The target was a putative pre-16S rRNA nuclease from a Sphingomonadales bacterium.

Target sequence: MPRFIALDYGRKRCGIAHSDADGRIALGLDTVETTALMKYLDAYPAWNEVQALILGLPLQANQMPSENAERTLAFGRKLAAKRPQIPIYLMDERFTSVMAHQSLLESGASRNIRRDKGVVDQIAAVILLQDFLEMHHHDRTERLPILAL

Starting binder sequence: REAQIRELARNMGSYLTIQSSAMEMRADAVADGDQKEAAEFLKKVIERDARIHLPYFKEKMEEIAQ

Backbone model:
């Protein structure tokens, strides 16, 4: 029953992950242009199974919002308005595996390796979601901020 | 039964694609860098796979075999 969706909201593209229907593993779903993200989500077929959304926040080390964090929050408010029964958890990327992994992803981005650019964008969303699922299964999500309605 | 097998194959395929890409990027990015950081990352990946992903896929295979 408890399905989850995580978004790695970017300036031009967004990586999307979703869980299996029981919220046990994180899976890559898609990469979409940021301008098409809401339309993509509107078409998602399993909203009746979705318990929560997870939105990653790229905060700076001094806890000041980045420009992309502000855009991410603005999009999150549109989501909350459209689906008010589904909470949106905010995950600070500084405290997840995403931050450490992201620096290595950026270091490897110029190498000649067989990587789909869309798959690279999905990796951050998958890591974010897997971290959330582990917190959820240990009843540790109560301290995560929920986006204000 | 057929729908369960197809879903499992899709989920495993998605997982393997993401995992393979992440491992290749990690190896490339840290091959010239800090070997301790690379080893710690790989250890975390292996531990998560053993704790979460492998049991999940094993359990789903057993459910289909029932």
């Amino acid at each position: 029953m408890p399905r989850f969706i995580a978004l790695d909201y970017g300036r031009k593209r967004c990586g999307i992950a979703h869980s299996d229907a029981d919220g046990r593993i994180a899976l890559g779903l898609d990469t979409v242009e940021t301008t098409a993200l809401m339309k993509y989500l509107d078409a998602y077929p399993a909203w009746n199974e979705v318990q929560a959304l997870i939105l990653g926040l790229p905060l700076q080390a001094n806890q000041m919002p980045s420009e992309n964090a502000e855009r991410t929050l603005a999009f999150g408010r549109k989501l909350a308005a459209k689906r008010p029964q589904i909470p949106i958890y905010l995950m600070d990327e500084r405290f997840t595996s995403v931050m450490a992994h992201q620096s290595l992803l950026e270091s490897g981005a110029s190498r000649n390796i067989r990587r789909d650019k869309g798959v690279v964008d999905q990796i951050a969303a998958v890591i974010l979601l897997q971290d959330f699922l582990e917190m959820h299964h240990h009843d540790r999500t109560e301290r995560l901020p929920i986006l204000a309605l | 039964r057929e729908a369960q097998i197809r879903e499992l194959a899709r989920n495993m395929g998605s997982y393997l694609t993401i995992q393979s890409s992440a491992m290749e990027m990690r190896a490339d990015a840290v091959a010239d860098g800090d070997q301790k950081e690379a080893a710690e990352f790989l250890k975390k990946v292996i531990e998560r796979d053993a704790r979460i992903h492998l049991p999940y896929f094993k359990e789903k295979m057993e459910e289909i075999a029932q």

All structures and outcomes here are a model's predictions, plausible but never measured.

## Design 1

The first changes were I18->T/D28->W, both in the binder's first helix. I18 had rested against target Q122, I123 and V126, and D28 against target I113. The pair was expected to make a weaker binder, and its position on the target was uncertain. Smaller, polar threonine may have covered the greasy patch poorly, although the bulky tryptophan could also have interfered.

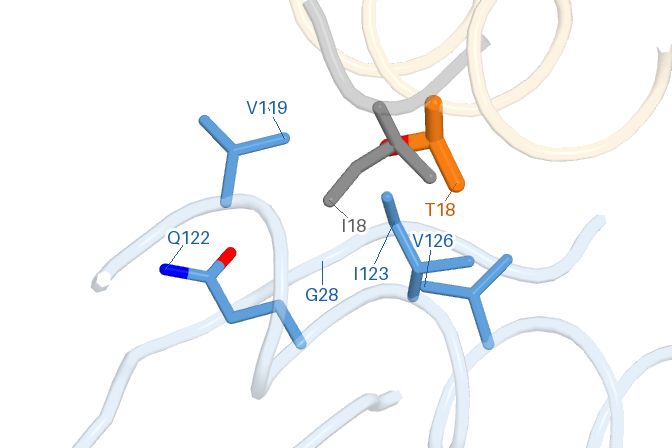
I18->T near target Q122, I123 and V126, with the old side chain gray, the new one orange and target residues blue. Dashes in these pictures mark polar contacts in a single prediction; the discussion ignores those that don't recur across predictions.

## Design 2

R48->H/E59->M altered the second helix, where R48 formed salt bridges with target D131 and E134, and E59 with target R24. A much weaker binder was predicted, with no reliable placement. Charge pairing was probably lost at both sites, but neither loss could be blamed individually.

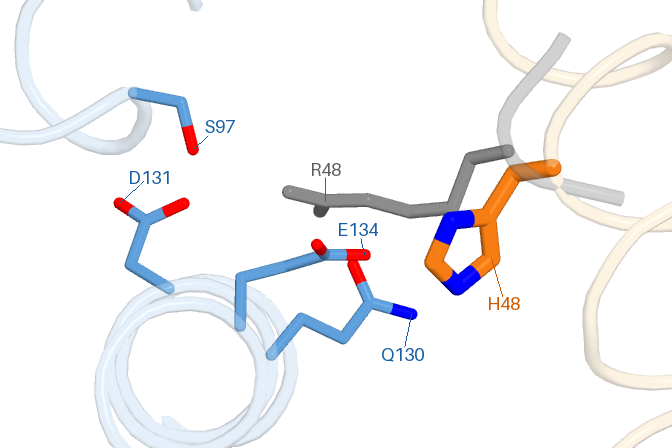
R48->H beside target Q130, D131 and E134.

## Design 3

A29->E lengthened a small first-helix side chain lying against target L104. This design was expected to be a weaker binder than the start, and the model could not settle its position. A charged group may have fitted badly so close to a leucine.

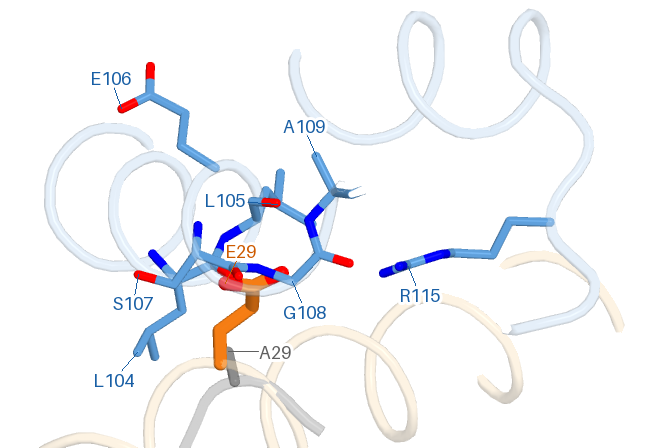
A29->E near target L104 and L105, with the variant overlaid on the earlier pose.

## Design 4

E24->D shortened a first-helix acid that had no lasting contact with the target. Predicted binding was essentially unchanged, so the starting sequence was kept. D24 reached target R115, while binder S14 and M25 picked up target L27 and G108, apparently to little benefit.

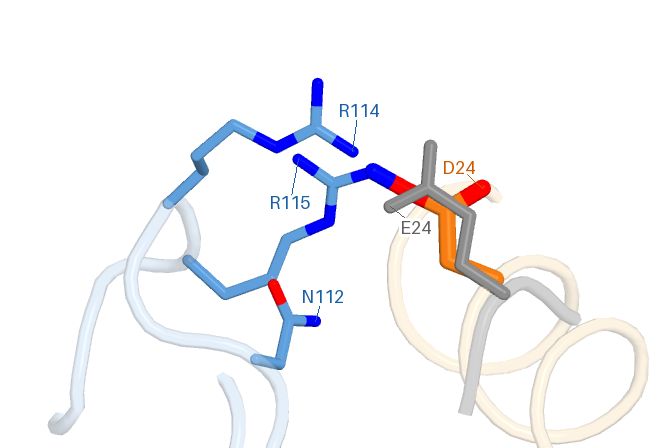
E24->D near target N112, R114 and R115.

## Design 5

In S14->N/Y56->M, the original serine had hydrogen-bonded to the backbone of target G28. The tyrosine had hydrogen-bonded to target D20 and leaned on R24 and I25 in the same loop. The result was expected to be a far weaker binder and could not be placed with confidence. Methionine lacks tyrosine's ring and hydroxyl, and asparagine may have been too long for the backbone contact.

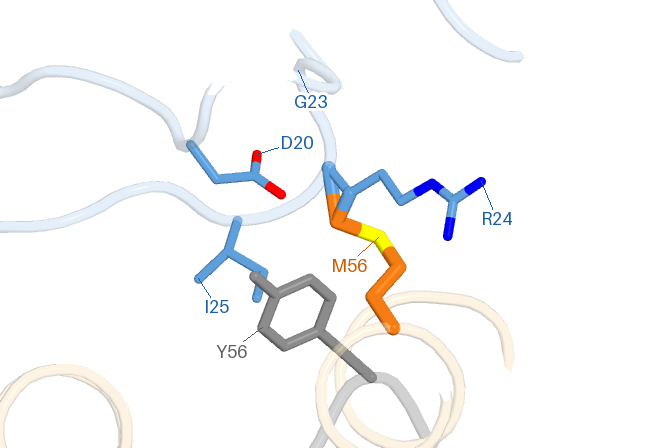
Y56->M beside target D20, R24 and I25.

## Design 6

S14->Y/D32->Y replaced the same serine and the aspartate paired with target R111. The model predicted a weaker binder, without a dependable pose. One ring may have crowded the target strand, while the other could not supply the charge for a salt bridge.

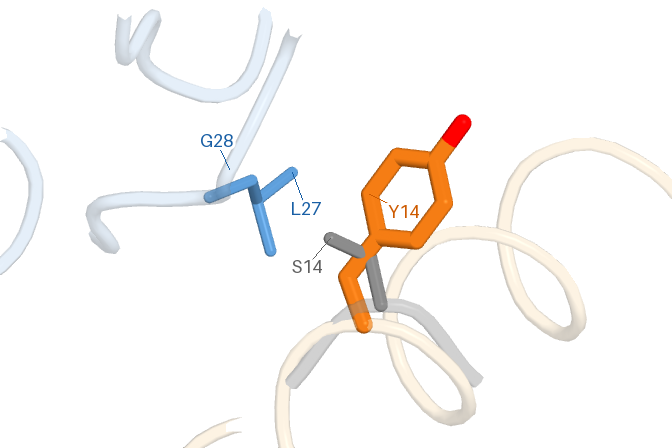
S14->Y near target L27 and G28, with the variant overlaid on the earlier pose.

## Design 7

I18->N/R48->Q put amides in place of the isoleucine on target I123 and V126 and the arginine between target D131 and E134. This too was expected to be a weaker binder. N18 only grazed its surroundings, Q48 merely brushed target Q130, and binder I52 lost target E134. Poorer hydrophobic packing at position 18 was a plausible cause, though not an isolated one.

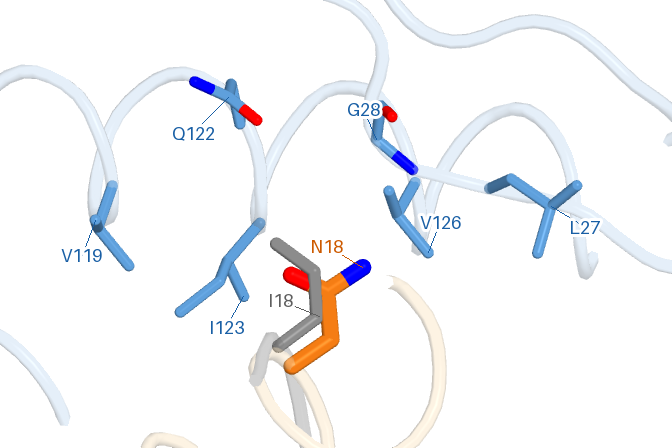
I18->N among target L27, G28, I123 and V126.

## Design 8

R51->Y/F57->L changed two second-helix residues: R51 had paired with target E134, and F57 had lain against target I25. A markedly weaker binder was expected, and no clear arrangement emerged. Removing a charge partner and shrinking a hydrophobic contact could both have contributed.

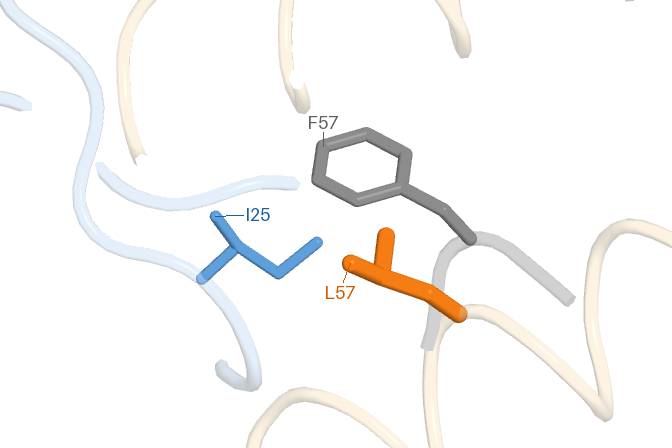
F57->L beside target I25.

## Design 9

E37->H/E59->L removed two second-helix acids, one just reaching target L104 and the other paired with target R24. The prediction was a weaker binder of uncertain orientation. As in design 2, position 59 lost its charge, which suggested, without proving, that its salt bridge was useful.

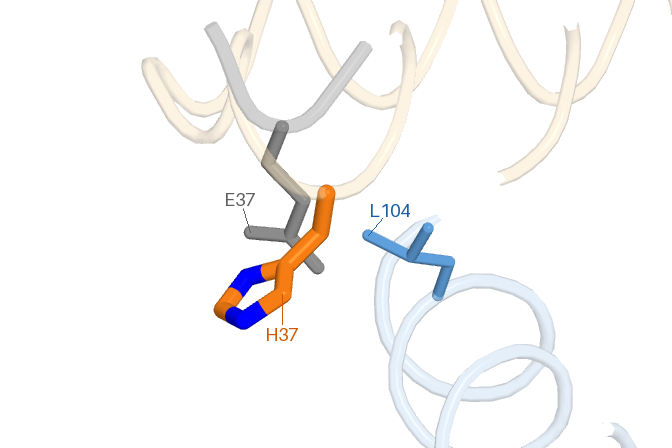
E37->H near target L104, with the variant overlaid on the earlier pose.

## Design 10

A29->L/F57->W enlarged the side chains touching target L104 and I25, respectively. The design was expected to be a much weaker binder, and its pose was unresolved. Both sites stayed hydrophobic, so shape was the likelier problem. Position 29 may have had little spare room, consistent with design 3.

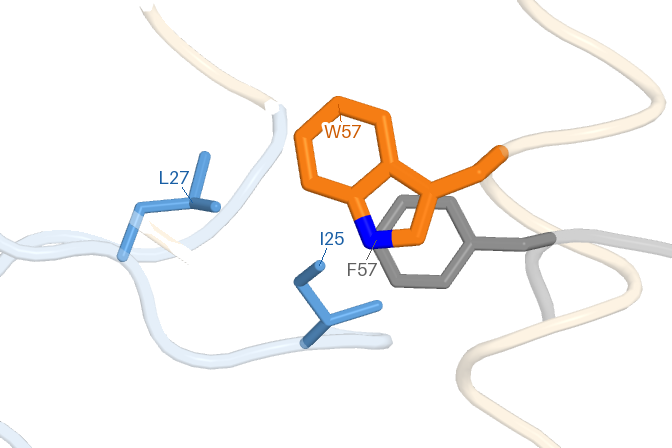
F57->W near target I25 and L27.

## Design 11

I18->K/R48->L put a charge on the residue facing target I123 and V126 and took one from the partner of target D131 and E134. The model pointed to a far weaker binder that it could not position reliably. Burying lysine against hydrocarbon is costly, and leucine offers acids no partner, so either may have hurt.

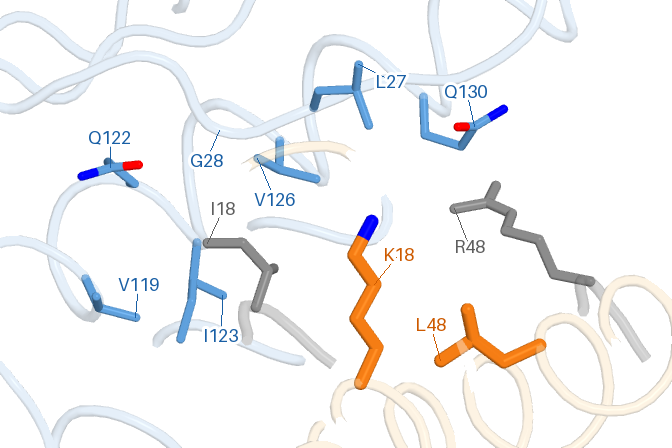
I18->K/R48->L near target I123, V126 and Q130, with the variant overlaid on the earlier pose.

## Design 12

N11->D/R26->Y changed the first helix. N11 had touched target L27, while R26 had hydrogen-bonded to target H101 and lain against target L104. The combination was expected to be a stronger binder and became the best design so far. D11 kept the L27 contact, whereas Y26 had no persistent partner. These contacts did not explain the gain.

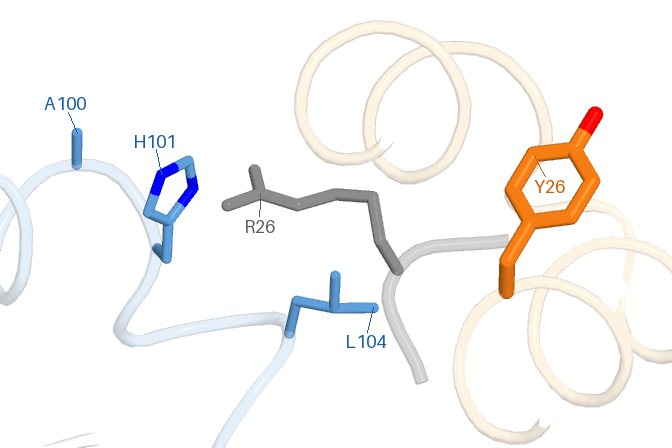
R26->Y near target A100, H101 and L104.

## Design 13

Building on design 12, R10->K/Y26->E changed two residues without stable target contacts. A weaker binder was predicted. Neither replacement found a partner, and binder Y56, on the other helix, lost its hydrogen bond to target D20. Any effect was probably indirect.

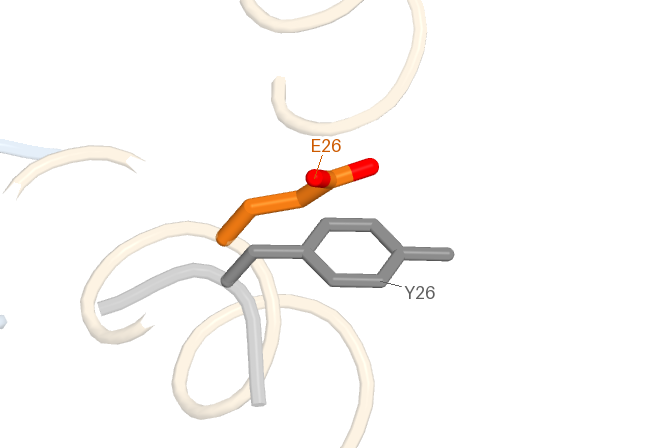
Y26->E, with no target residue close enough to be drawn.

## Design 14

I52->F/Y56->R replaced the isoleucine against target Q130 and E134 and the tyrosine on the target's D20 loop. Compared with design 12, this was expected to be a weaker binder. R56 formed salt bridges with target D20 and D22 but sat near the like-charged target R24. F52 retained only E134. Binder H53 gained a hydrogen bond to the backbone of target A26, but binder I18 lost target G28 and V126, and binder R51 its salt bridge. Repulsion and loosened packing may have outweighed the new bonds.

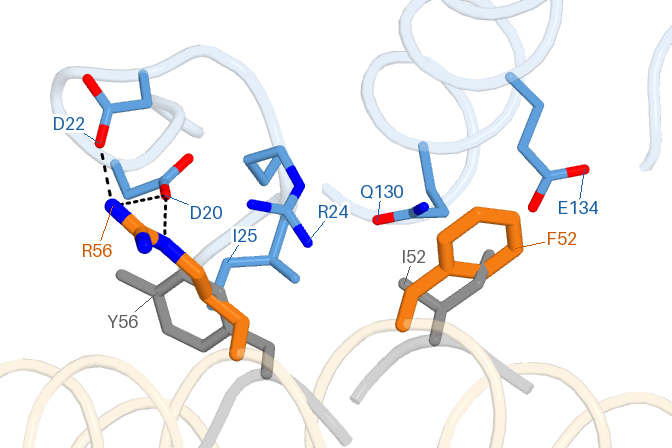
Y56->R/I52->F near target D20, D22, R24, Q130 and E134.

## Design 15

K44->A/F57->L trimmed a lysine that skimmed target A100 and H101, along with the phenylalanine on target I25. The predicted result was a far weaker binder. A44 still brushed H101, but L57 scarcely reached I25. Together with designs 8 and 10, this suggested that phenylalanine fitted particularly well, although it was never changed alone.

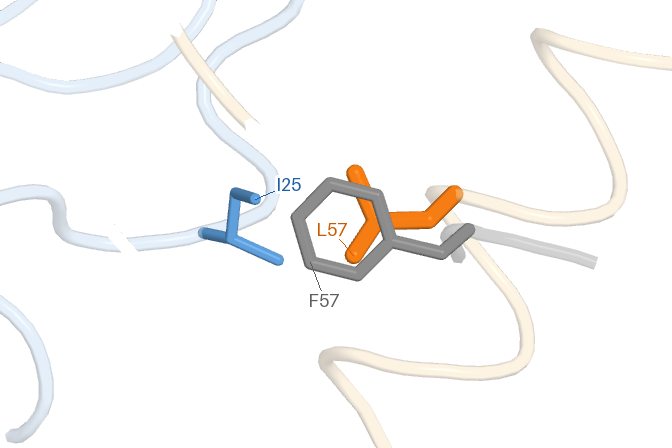
F57->L next to target I25.

## Design 16

E7->S/R48->Q replaced the partner of target R3 and the partner of target D131 and E134. The design was expected to bind about as well as design 12, which remained the best design so far. The salt bridges at both positions vanished and binder I52 lost target E134, while binder E37 gained a hydrogen bond to target S103. R48 thus appeared dispensable here, casting more suspicion on the accompanying changes in designs 2, 7 and 11.

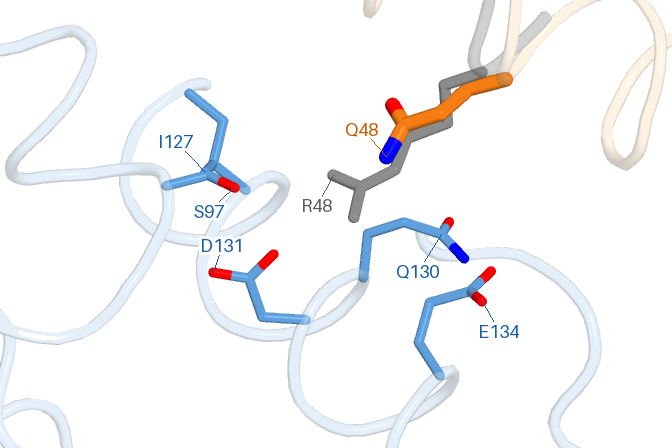
R48->Q near target Q130, D131 and E134.

## Design 17

S21->A/A22->M changed neighbors in the first helix. S21 had lightly touched target V119 and I123, and A22 had no steady partner in design 12. A stronger binder was expected, making this the best design so far. A21 kept the light contacts, and M22 settled against target I123. The flexible methionine probably extended the hydrophobic packing, though alanine's preference for helices may also have helped.

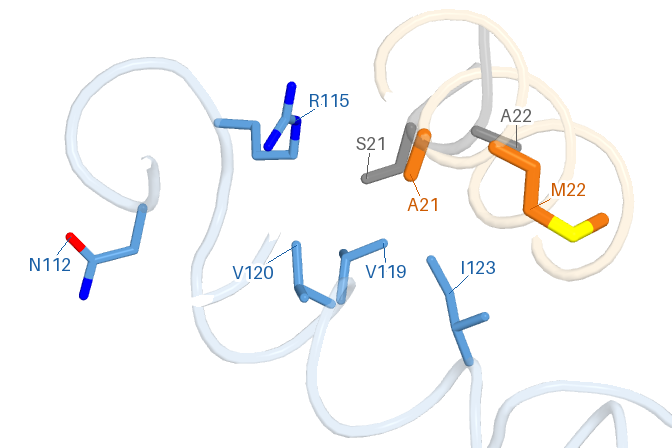
S21->A/A22->M near target V119, V120 and I123.

## Design 18

A38->L, added to design 17, enlarged a second-helix residue that had no regular target contact. It was expected to be a stronger binder and was kept. L38 nestled against target L104 and L105, probably filling a hydrophobic gap. Binder D34 and Q35 engaged target R111 as binder D28 released it. Binder S14 gained a hydrogen bond to the backbone of target G28, and binder R48 lost its salt bridge to target E134.

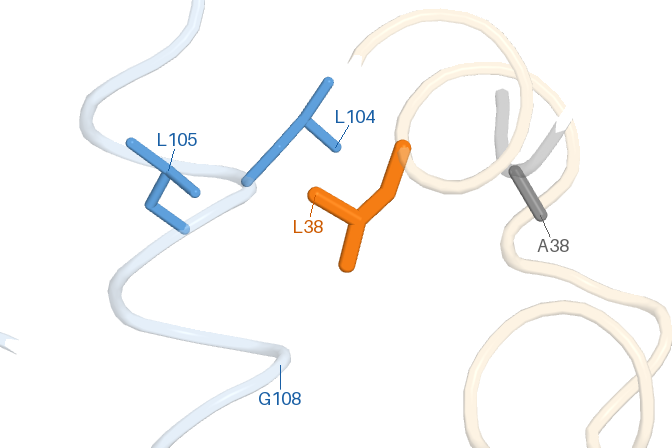
A38->L near target L104, L105 and G108, with the old binder overlaid on the new pose.

## What the predictions favored

Design 18 was the best overall, carrying N11->D/S21->A/A22->M/R26->Y/A38->L. It had a confidently modelled interface and was expected to be a far stronger binder than the start.

Final binder sequence: REAQIRELARDMGSYLTIQSAMMEMYADAVADGDQKELAEFLKKVIERDARIHLPYFKEKMEEIAQ

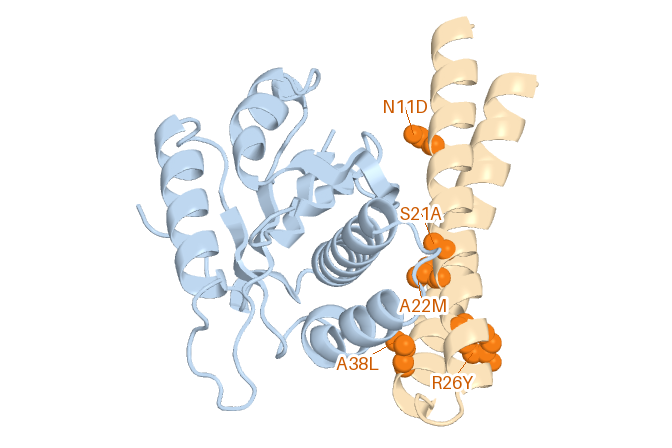
The final complex, with the target pale blue, the binder pale orange and side chains that differ from the start as orange spheres.

The predictions favored hydrophobic side chains fitted to the target's helices. Binder I18 and M22 covered the patch around target I123, while binder M25, L38 and F41 gathered around target L105. Leucine at position 38 was the only gain traced to a single change. At the target's D20 loop, the model preferred the binder's aromatic Y56 and F57, and beside the backbone of target G28, a small hydrogen-bonding serine at position 14.

Around this core, binder acids at positions 28, 32, 34 and 59 met target R115, R111 and R24. Binder R48 paired with target D131 but seemed replaceable. D11 and Y26 were favored together, for reasons that remained unclear.

The predictions argued against polar or charged residues at position 18, larger ones at 14 and 29, loss of the acid at 59, and replacement of Y56 or F57. Apart from glutamate at 29, these warnings rested on paired changes and remained tentative.